Tuning an antibody against ribosomal protein uS19

The target is uS19, a protein of the small ribosomal subunit, from Leptospira biflexa serovar Patoc. Its site spans a lysine-rich helix and neighboring strands and loops that expose aromatic side chains.

The target sequence is: MARSLKKGPFIDDHLMKKITKLNSEGKKTPFKSWSRRSTIYPDMIGHTVMIHNGKAFVPVYVNENMIGHKLGEFAPTRTFKGHGGDKKVAKK

The starting binder is an antibody Fv: VH: EVQLVQSGAEVKKPGSSVKVSCKASGGTDEDYEDSWVRQAPGQGLEWMGVINAEYGADNYAQKFQGRVTITADESTSTAYMELSSLRSEDTAVYYCARELLTEDHLEYWGQGTLVTVSS VL: NFMLTQPHSVSESPGKTVTISCTRSSGKIGLFEVQWYQQRPGSAPTTVIYEDKKRPSGVPDRFSGSIDSSSNSASLTISGLKTEDEADYYCQSYDGSVYDLVFGGGTKLTVL

Predicted starting complex, target first:
Amino acid sequence: MARSLKKGPFIDDHLMKKITKLNSEGKKTPFKSWSRRSTIYPDMIGHTVMIHNGKAFVPVYVNENMIGHKLGEFAPTRTFKGHGGDKKVAKK
Amino acid sequence: EVQLVQSGAEVKKPGSSVKVSCKASGGTDEDYEDSWVRQAPGQGLEWMGVINAEYGADNYAQKFQGRVTITADESTSTAYMELSSLRSEDTAVYYCARELLTEDHLEYWGQGTLVTVSS
Amino acid sequence: NFMLTQPHSVSESPGKTVTISCTRSSGKIGLFEVQWYQQRPGSAPTTVIYEDKKRPSGVPDRFSGSIDSSSNSASLTISGLKTEDEADYYCQSYDGSVYDLVFGGGTKLTVL
């Protein structure tokens, strides 16, 4: 049986490690991440994560209202016309 | 310990393209990304772009947008940088460099590949 | 987007201390981490300082990094200079709008 219930919502290990490192150092230095799929945890509040939207890294300042959402929700990949999830299609 | 080994020196004519390879060996299951950095003779370092093969995503410096393509083949642990429409100003040593995603520096560097663009 | 300006060259005698500056033209230096790379002739760069002031394993503690918000600059300080420290040194930071890596112009350190 999988142990998913004990791990909580998905988060990439490298992202949680980076957040934990910055918090232990008392730093809020912006950093980039490719991890659109990771869930926002309370540990991330006050951090700025530069999330790739398929074309560029865009700053995402994490506040308490974002907890439980995916990071990618705040750096949309689609252009007008409603396509989603395609990291190489963005225009403008 | 990661080692990055690049393909050999190349001599190219203006208007052509070059594709430099960077093969990784050693290392672990740690998440990483690979950057390409060039250095013209007697000049400084210039970042060109980065790839994260796991996410299938890349990002390019504005100066090179439209001329550079960075790709990766995970099955051979090899990254590639292709620069098109070569000019004499593109004569440089081209480096691949790897950053582990939990560290904020280009930790491992290839030996460099000299690309000479001459008529 | 922005520039990191370093002196073209610096020189100092063995056993002395040198400081290499790296001034950011726009945006605050302290908002993004600064790395320092050493490049000996004919070799690829290696990291001597990352995350403003951390040393990778194997880099001696006579290498130190600092940030000065008032001058909007970072500094690499090398104490107890040795002839083997003669190299080119590059600072590097990040563009805040697109997160591109940006290198300084480089400083040639001569140890006389």
């Amino acid at each position: 049986m999988a142990r998913s219930l004990k791990k909580g919502p998905f988060i990439d290990d490298h992202l949680m490690k980076k957040i934990t490192k910055l918090n232990s150092e008392g730093k809020k230095t912006p950093f980039k991440s490719w991890s659109r799929r990771s869930t926002i945890y309370p540990d991330m509040i006050g951090h700025t994560v530069m999330i790739h939207n398929g074309k560029a890294f865009v700053p995402v300042y994490v506040n308490e209202n974002m907890i439980g959402h995916k990071l990618g929700e705040f750096a949309p990949t689609r252009t007008f016309k409603g396509h989603g999830g395609d990291k190489k299609v963005a225009k403008k | 310990e990661v080692q990055l080994v690049q393909s050999g020196a190349e001599v190219k004519k203006p208007g052509s393209s070059v594709k430099v390879s960077c093969k990784a060996s050693g290392g672990t299951d740690e998440d990483y990304e690979d950057s390409w950095v060039r250095q013209a003779p007697g000049q400084g370092l210039e970042w060109m772009g980065v790839i994260n093969a796991e996410y299938g995503a890349d990002n390019y410096a504005q100066k090179f947008q439209g001329r550079v393509t960075i790709t990766a083949d995970e099955s051979t642990s090899t990254a590639y940088m292709e620069l098109s429409s070569l000019r004499s100003e593109d004569t440089a040593v081209y480096y691949c460099a790897r950053e582990l995603l939990t560290e904020d520096h280009l930790e491992y560097w290839g030996q460099g590949t000299l690309v000479t663009v001459s008529s | 987007n922005f520039m990191l300006t370093q002196p073209h060259s610096v020189s100092e005698s063995p056993g002395k201390t040198v400081t290499i500056s790296c001034t950011r033209s726009s945006g605050k230096i302290g908002l993004f981490e600064v790395q320092w790379y050493q490049q000996r002739p004919g070799s690829a760069p290696t990291t001597v300082i990352y995350e403003d002031k951390k040393r990778p394993s194997g880099v001696p503690d006579r290498f130190s990094g600092s940030i000065d918000s008032s001058s909007n600059s970072a500094s690499l300080t090398i104490s107890g200079l040795k002839t083997e420290d003669e190299a080119d040194y590059y600072c590097q930071s990040y563009d805040g709008s697109v997160y591109d890596l940006v290198f300084g112009g480089g400083t040639k350190l001569t140890v006389l």

Numbering runs sequentially along each chain, with no antibody scheme. Binder residues are labelled heavy-chain or light-chain, and all others belong to the target. The structures and effects described here come from a prediction model, and real binding may differ.

At the start, the heavy chain surrounds the target's W34 and H14 and pairs acidic side chains with K18, K21, K32 and R37. Light-chain Y99 rests on F31, K32, M50 and F57. Each mutant is built on the best design so far and compared with it.

The first mutant combines heavy-chain A57D with light-chain K54Q/V98L/Y99M. The original alanine touches W34, the lysine pairs with E25, the valine grazes F57, and the tyrosine covers the patch around F31. The predicted effect is negative. Methionine reaches the same patch, but the binder shifts and loses salt bridges to E25 and K21. No single mutation can be blamed.

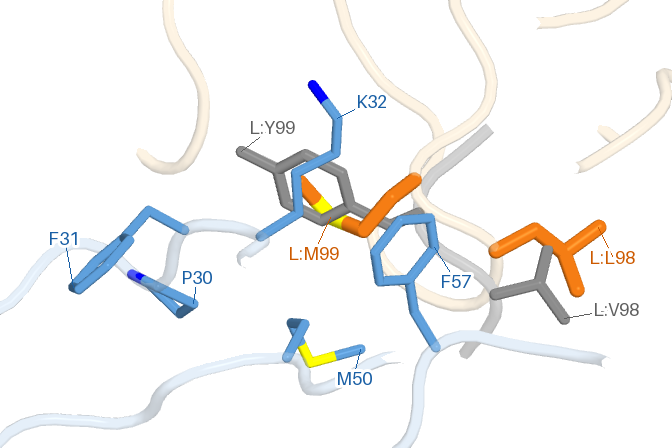
Light-chain V98L/Y99M beside P30, F31, K32, M50 and F57, with old side chains in gray, new ones in orange and target residues in blue. Here and below, any dashes link polar atoms that lie close in one sampled model; the text goes by what most predictions agree on, which may be fewer bonds.

Heavy-chain A57T/D58E changes the alanine on W34 and an aspartate at the edge of W34 and H52. It has a negative predicted effect. The glutamate makes a backbone hydrogen bond with H52, while polar contacts along the helix change partners. Threonine still meets W34, where its branched shape may fit less comfortably.

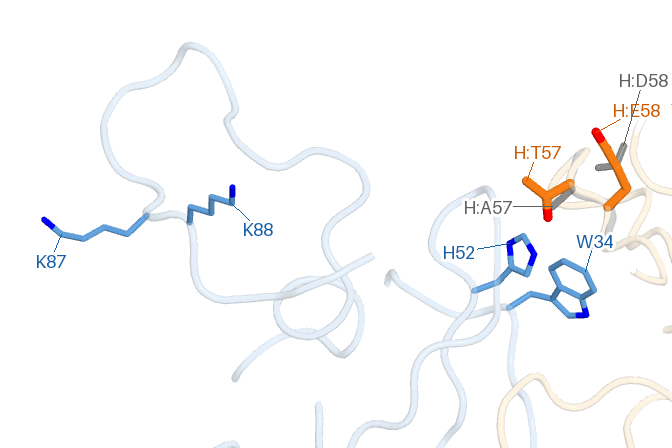
Heavy-chain A57T/D58E near the target's W34 and H52.

Next, heavy-chain A57G joins light-chain E33D/V98T/Y99F. Beforehand, the alanine meets W34, the glutamate K27 and T29, the valine just reaches F57, and the tyrosine lies on the F31 patch. The predicted effect is positive, and all four mutations carry forward. Phenylalanine covers P30, F31, K32 and M50, aspartate keeps the K27 salt bridge, and light-chain E51 adds another to that lysine. Glycine only brushes W34 and may relieve crowding, though the credit cannot be divided.

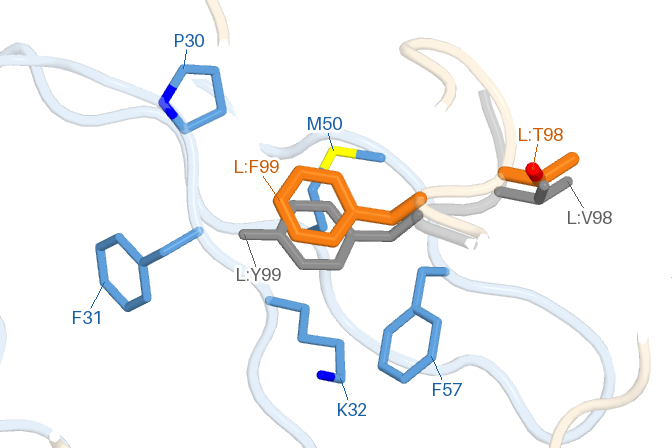
Light-chain V98T/Y99F with the target's P30, F31, K32, M50 and F57.

Light-chain D33Q makes the partner of K27 neutral and slightly longer. This comes out positive in the prediction and is kept. Glutamine lies against T29, while both it and light-chain E51 go without a salt bridge to K27. Exposed charge pairs often contribute little because water competes for them, so the fit against T29 may matter more.

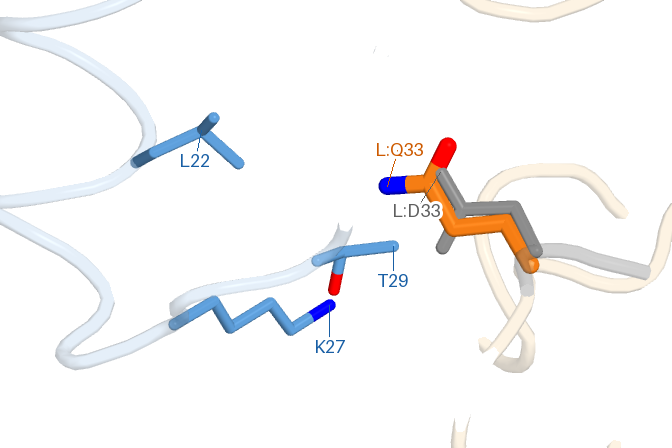
Light-chain D33Q among the target's L22, K27 and T29.

Light-chain F99E puts an acid in place of the ring covering P30, F31, K32 and M50. The predicted effect is strongly negative, with no reliable placement of the binder. Despite the nearby lysine, this patch probably needs a nonpolar partner, since burying a carboxylate means stripping away its water.

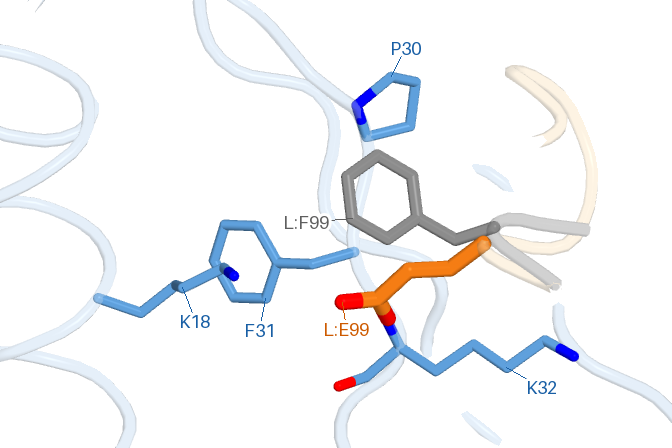
Light-chain F99E near K18, P30, F31 and K32, with the old binder overlaid on the new pose.

Light-chain F99Y adds a hydroxyl to that same ring on the F31 patch. Here the predicted effect is neutral, so phenylalanine stays. Tyrosine keeps the packing and hydrogen-bonds to the backbone of P30. The ring seems to do the work, with the new bond perhaps only replacing one to water.

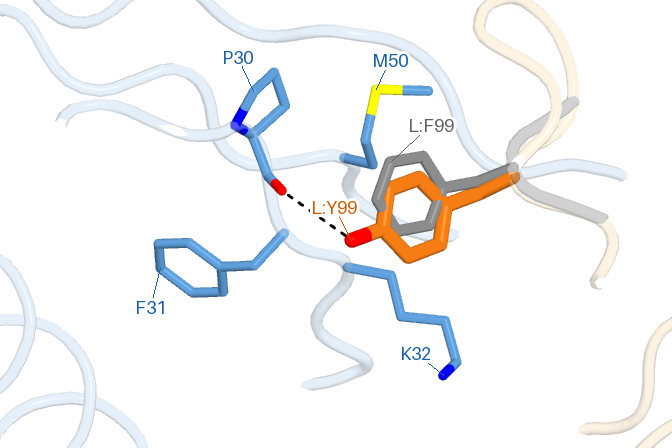
Light-chain F99Y against the target's P30, F31, K32 and M50.

Heavy-chain E33D shortens an acid bonded to K32 and W34, and light-chain L101S replaces a leucine with no lasting target contact. Together they have a positive predicted effect, and both are retained. Aspartate preserves the bonds and also presses against W34, while heavy-chain E99 gains a salt bridge to K32. The shorter acid may allow a closer fit, although the serine could help indirectly.

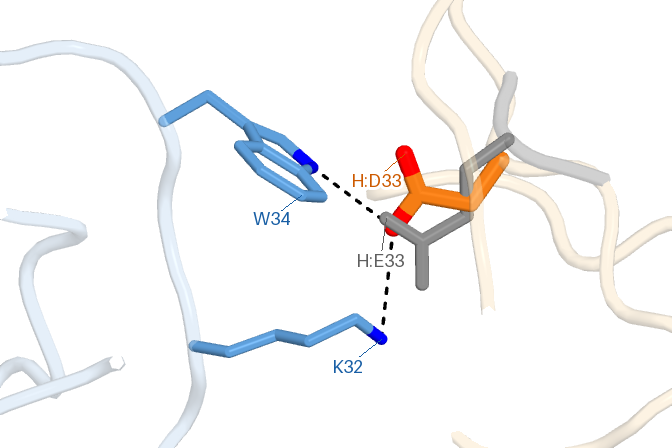
Heavy-chain E33D beside the target's K32 and W34.

Heavy-chain L101W enlarges a side chain resting on H14. The effect is predicted to be negative. Tryptophan reaches both H14 and W34 and makes a backbone hydrogen bond with K18, but heavy-chain T102 comes away from K17. The extra bulk may disturb how this loop sits on the helix.

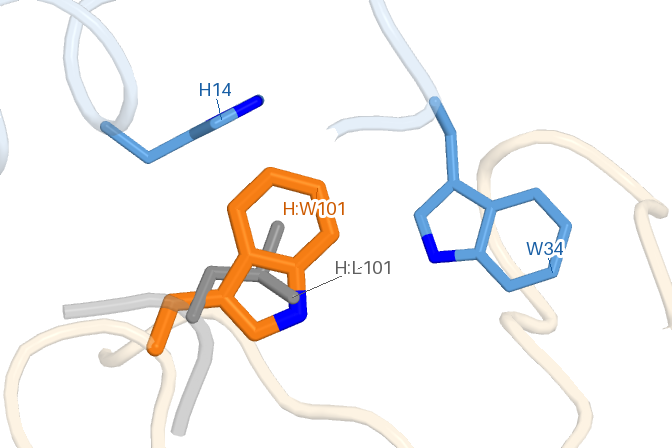
Heavy-chain L101W with the target's H14 and W34.

Light-chain F32N/T98L replaces a ring on P30 and a threonine that skims F57. The predicted effect is probably negative. Asparagine hardly reaches T29 and P30, and leucine still only skims F57. Aromatic rings stack well on proline, so losing that pairing is a plausible cost.

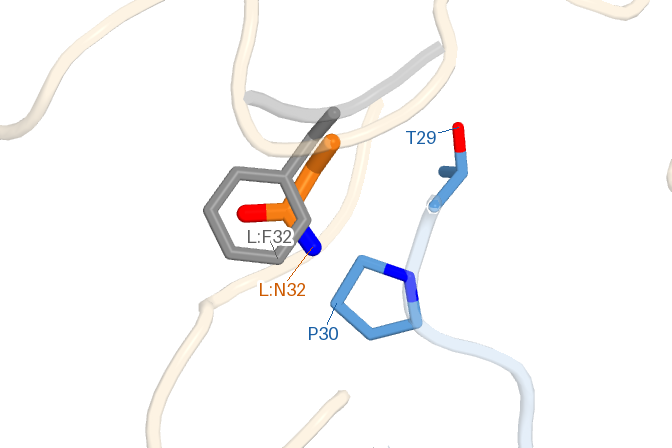
Light-chain F32N next to the target's T29 and P30.

Heavy-chain V50Y and light-chain Q33Y put tyrosines where valine touches W34 and glutamine touches T29. A large negative effect is predicted, and the binder adopts a different pose. The heavy-chain tyrosine meets K32 instead of W34, while the light-chain one spreads over L22, E25, K27 and T29. One or both rings may be too big for the earlier arrangement.

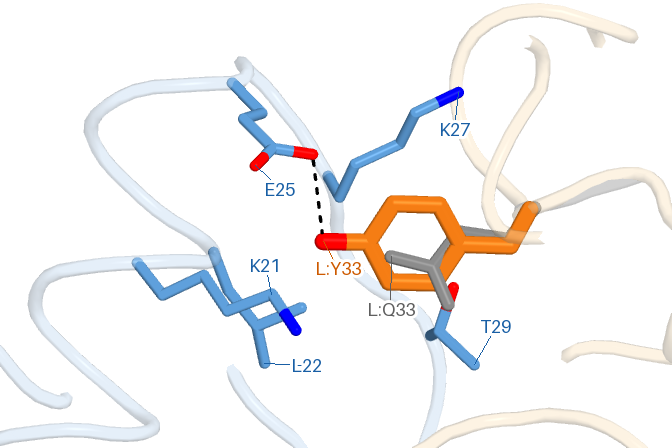
Light-chain Q33Y near L22, E25, K27 and T29, with the old binder overlaid on the new pose.

Another mutant pairs heavy-chain D58N/N59F/E99L with light-chain S97I. The original aspartate and asparagine hydrogen-bond with H52, the latter also touching F57. The glutamate pairs with K32, and the serine grazes M50 and F57. The predicted effect is sharply negative, and no dependable pose emerges. Losing polar partners for H52 and K32 is a possible cause.

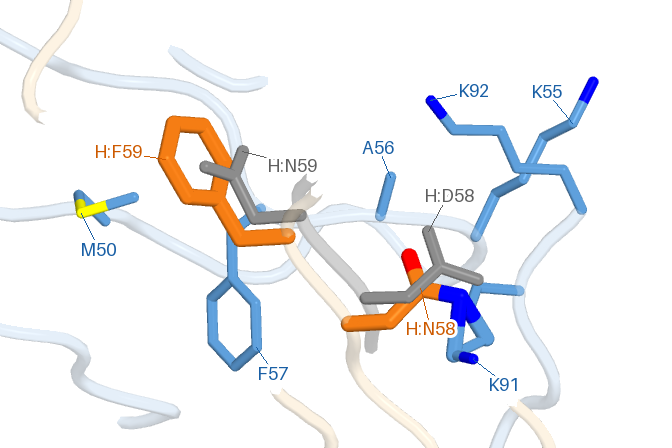
Heavy-chain D58N/N59F near M50, K55, A56 and F57, with the old binder overlaid on the new pose.

Heavy-chain Y55F alters a tyrosine that hydrogen-bonds to D12 and H14 and lies against W34 and S35. With it, light-chain F99I replaces the ring on the F31 patch. The prediction is strongly negative and leaves the binder's position uncertain. Branched isoleucine may be a poor substitute for a flat ring, but the missing hydroxyl could also contribute.

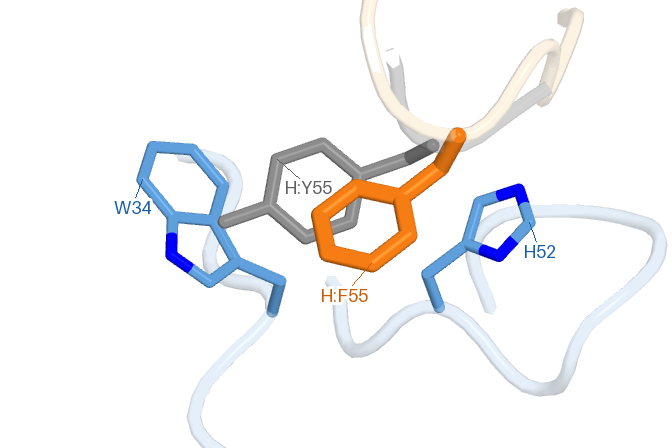
Heavy-chain Y55F near W34 and H52, with the old binder overlaid on the new pose.

Heavy-chain Y55L/T102W changes that same tyrosine and a threonine touching H14, K17 and K21. On balance, the predicted effect is neutral, and neither mutation is adopted. Leucine stays on H14 and W34 without the hydrogen bonds, tryptophan extends to K18, and heavy-chain E103 loses its salt bridge to K21. Gains and losses may cancel.

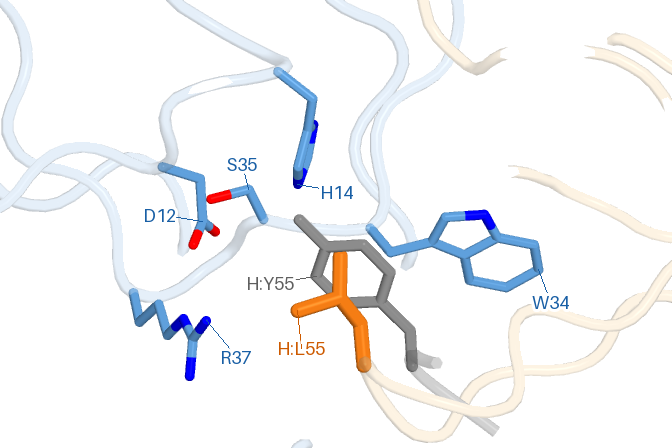
Heavy-chain Y55L among the target's D12, H14, W34, S35 and R37.

Heavy-chain N52W/D58Y replaces an asparagine lying on W34 and an aspartate with a backbone hydrogen bond to H52. The pair's predicted effect is heavily negative. The pose is too uncertain to explain why, though two large rings may simply overfill this area.

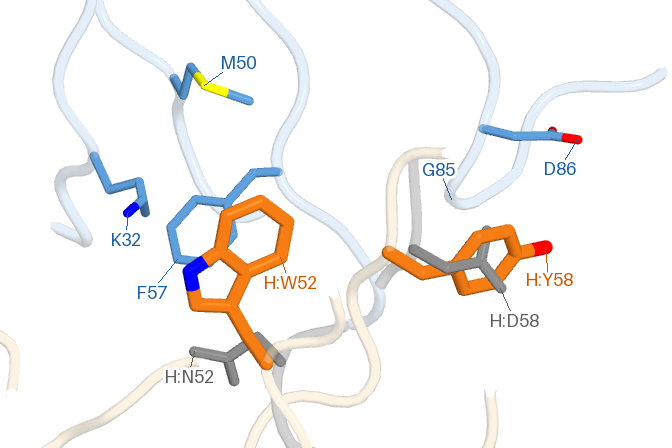
Heavy-chain N52W/D58Y near K32, M50 and F57, with the old binder overlaid on the new pose.

Heavy-chain D31V swaps an acid resting on H14 for a nonpolar side chain. Its predicted effect is negative. Valine still touches H14, but heavy-chain T102 loses contact with K17. An acid may be the better neighbor for histidine on this basic helix.

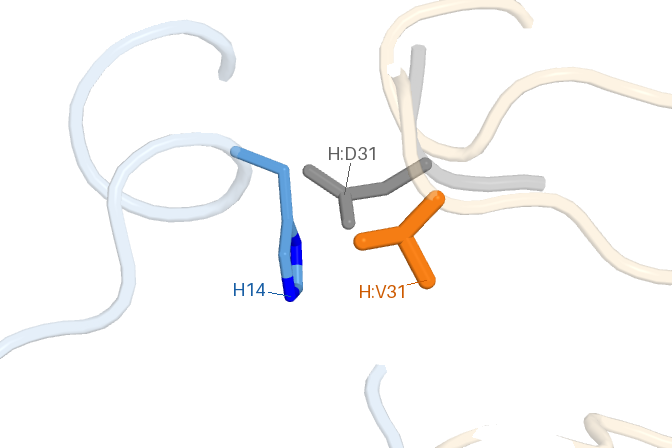
Heavy-chain D31V beside the target's H14.

Heavy-chain D31V/D33L/N52L/E107R changes the acid on H14, the acid bonded to K32 and W34, the asparagine on W34, and a glutamate with no consistent target contact. The predicted effect is very negative. The new nonpolar residues touch the same partners, but heavy-chain L33 makes neither bond, and heavy-chain V50 and Y55 come off W34. Nonpolar contact apparently cannot replace the polar network, and the more positive charge may also suit this basic target poorly.

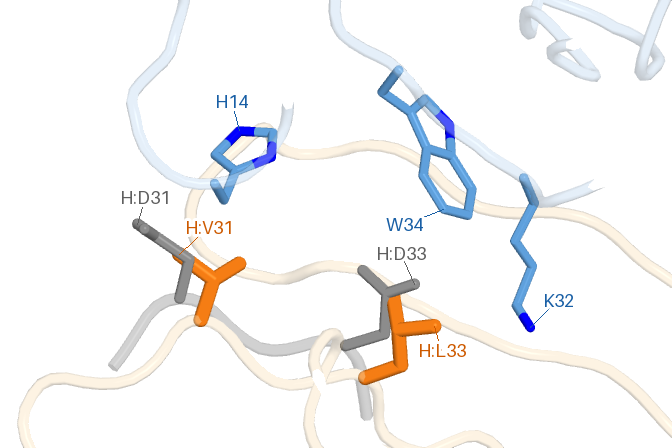
Heavy-chain D31V/D33L with the target's H14, K32 and W34.

In heavy-chain D31L/G57V, the residues replaced are the acid on H14 and the glycine just within reach of W34. The result is a strongly negative prediction with no trustworthy pose. This fits a preference for an acid at the first position and little bulk at the second, without separating the two.

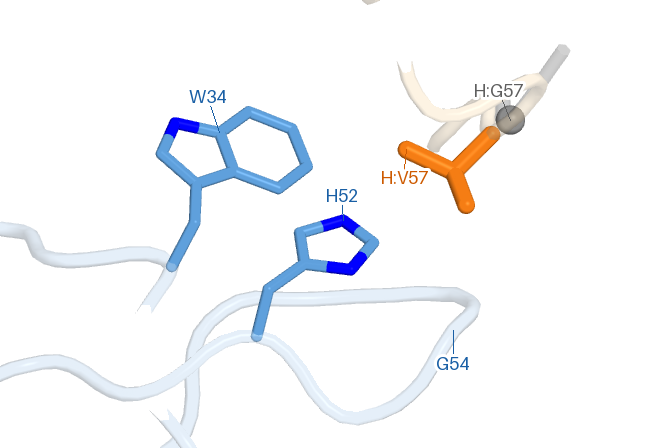
Heavy-chain G57V near W34, H52 and G54, with the old binder overlaid on the new pose.

Heavy-chain D31V/D104A with light-chain Q33N/F99I changes the partners of H14, K18, T29 and the F31 patch, respectively. The predicted effect is large and negative, and the binder cannot be placed with confidence. Removing two acids and the aromatic ring together probably takes away too much support.

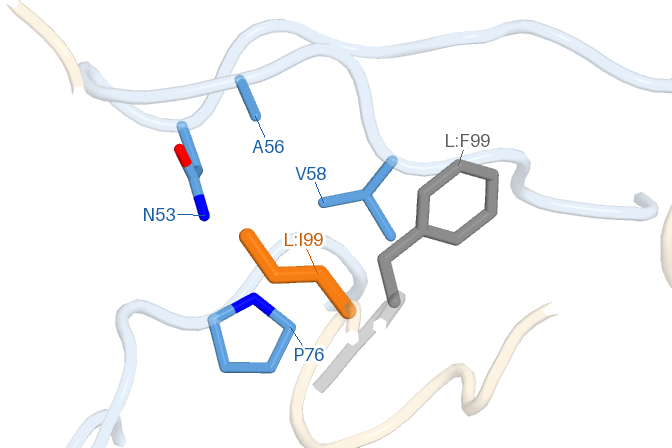
Light-chain F99I near N53, A56, V58 and P76, with the old binder overlaid on the new pose.

The best design overall carries heavy-chain E33D/A57G and light-chain E33Q/V98T/Y99F/L101S. Relative to the start, their combined predicted effect is strongly positive, and the interface is modelled with confidence.

Its sequence is: VH: EVQLVQSGAEVKKPGSSVKVSCKASGGTDEDYDDSWVRQAPGQGLEWMGVINAEYGGDNYAQKFQGRVTITADESTSTAYMELSSLRSEDTAVYYCARELLTEDHLEYWGQGTLVTVSS VL: NFMLTQPHSVSESPGKTVTISCTRSSGKIGLFQVQWYQQRPGSAPTTVIYEDKKRPSGVPDRFSGSIDSSSNSASLTISGLKTEDEADYYCQSYDGSTFDSVFGGGTKLTVL

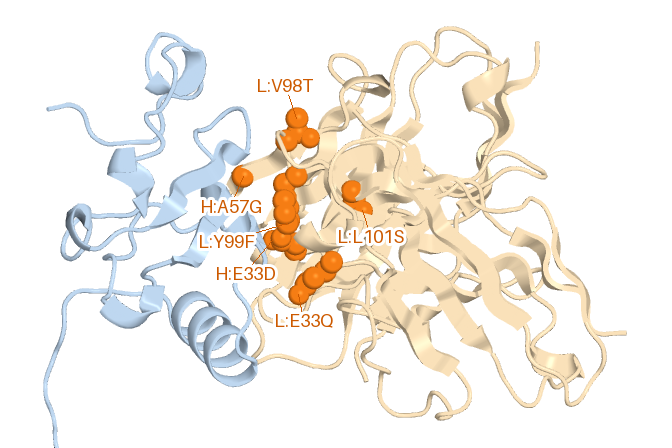
The whole final complex, with the target in pale blue, the binder in pale orange and side chains that differ from the start as orange spheres.

Against this target, the predictions favor an aromatic ring at light-chain 99, either phenylalanine or tyrosine, covering P30, F31, K32 and M50. A second ring at light-chain 32 probably helps on P30. At light-chain 33, glutamine against T29 is preferred to aspartate paired with K27.

On the heavy chain, the favored design meets K32 with acids at positions 33 and 99, and H14 with aspartate at 31 and leucine at 101. It also keeps heavy-chain E103 and D104 facing the helix lysines and heavy-chain D58 and N59 beside H52, though none of these four is tested alone. Around W34, the predictions lean toward compact residues, namely heavy-chain D33, V50, N52 and G57, again on the evidence of combined mutations. They argue against adding bulk around that tryptophan, putting an acid on the F31 patch, and trading the interface's acids for nonpolar side chains.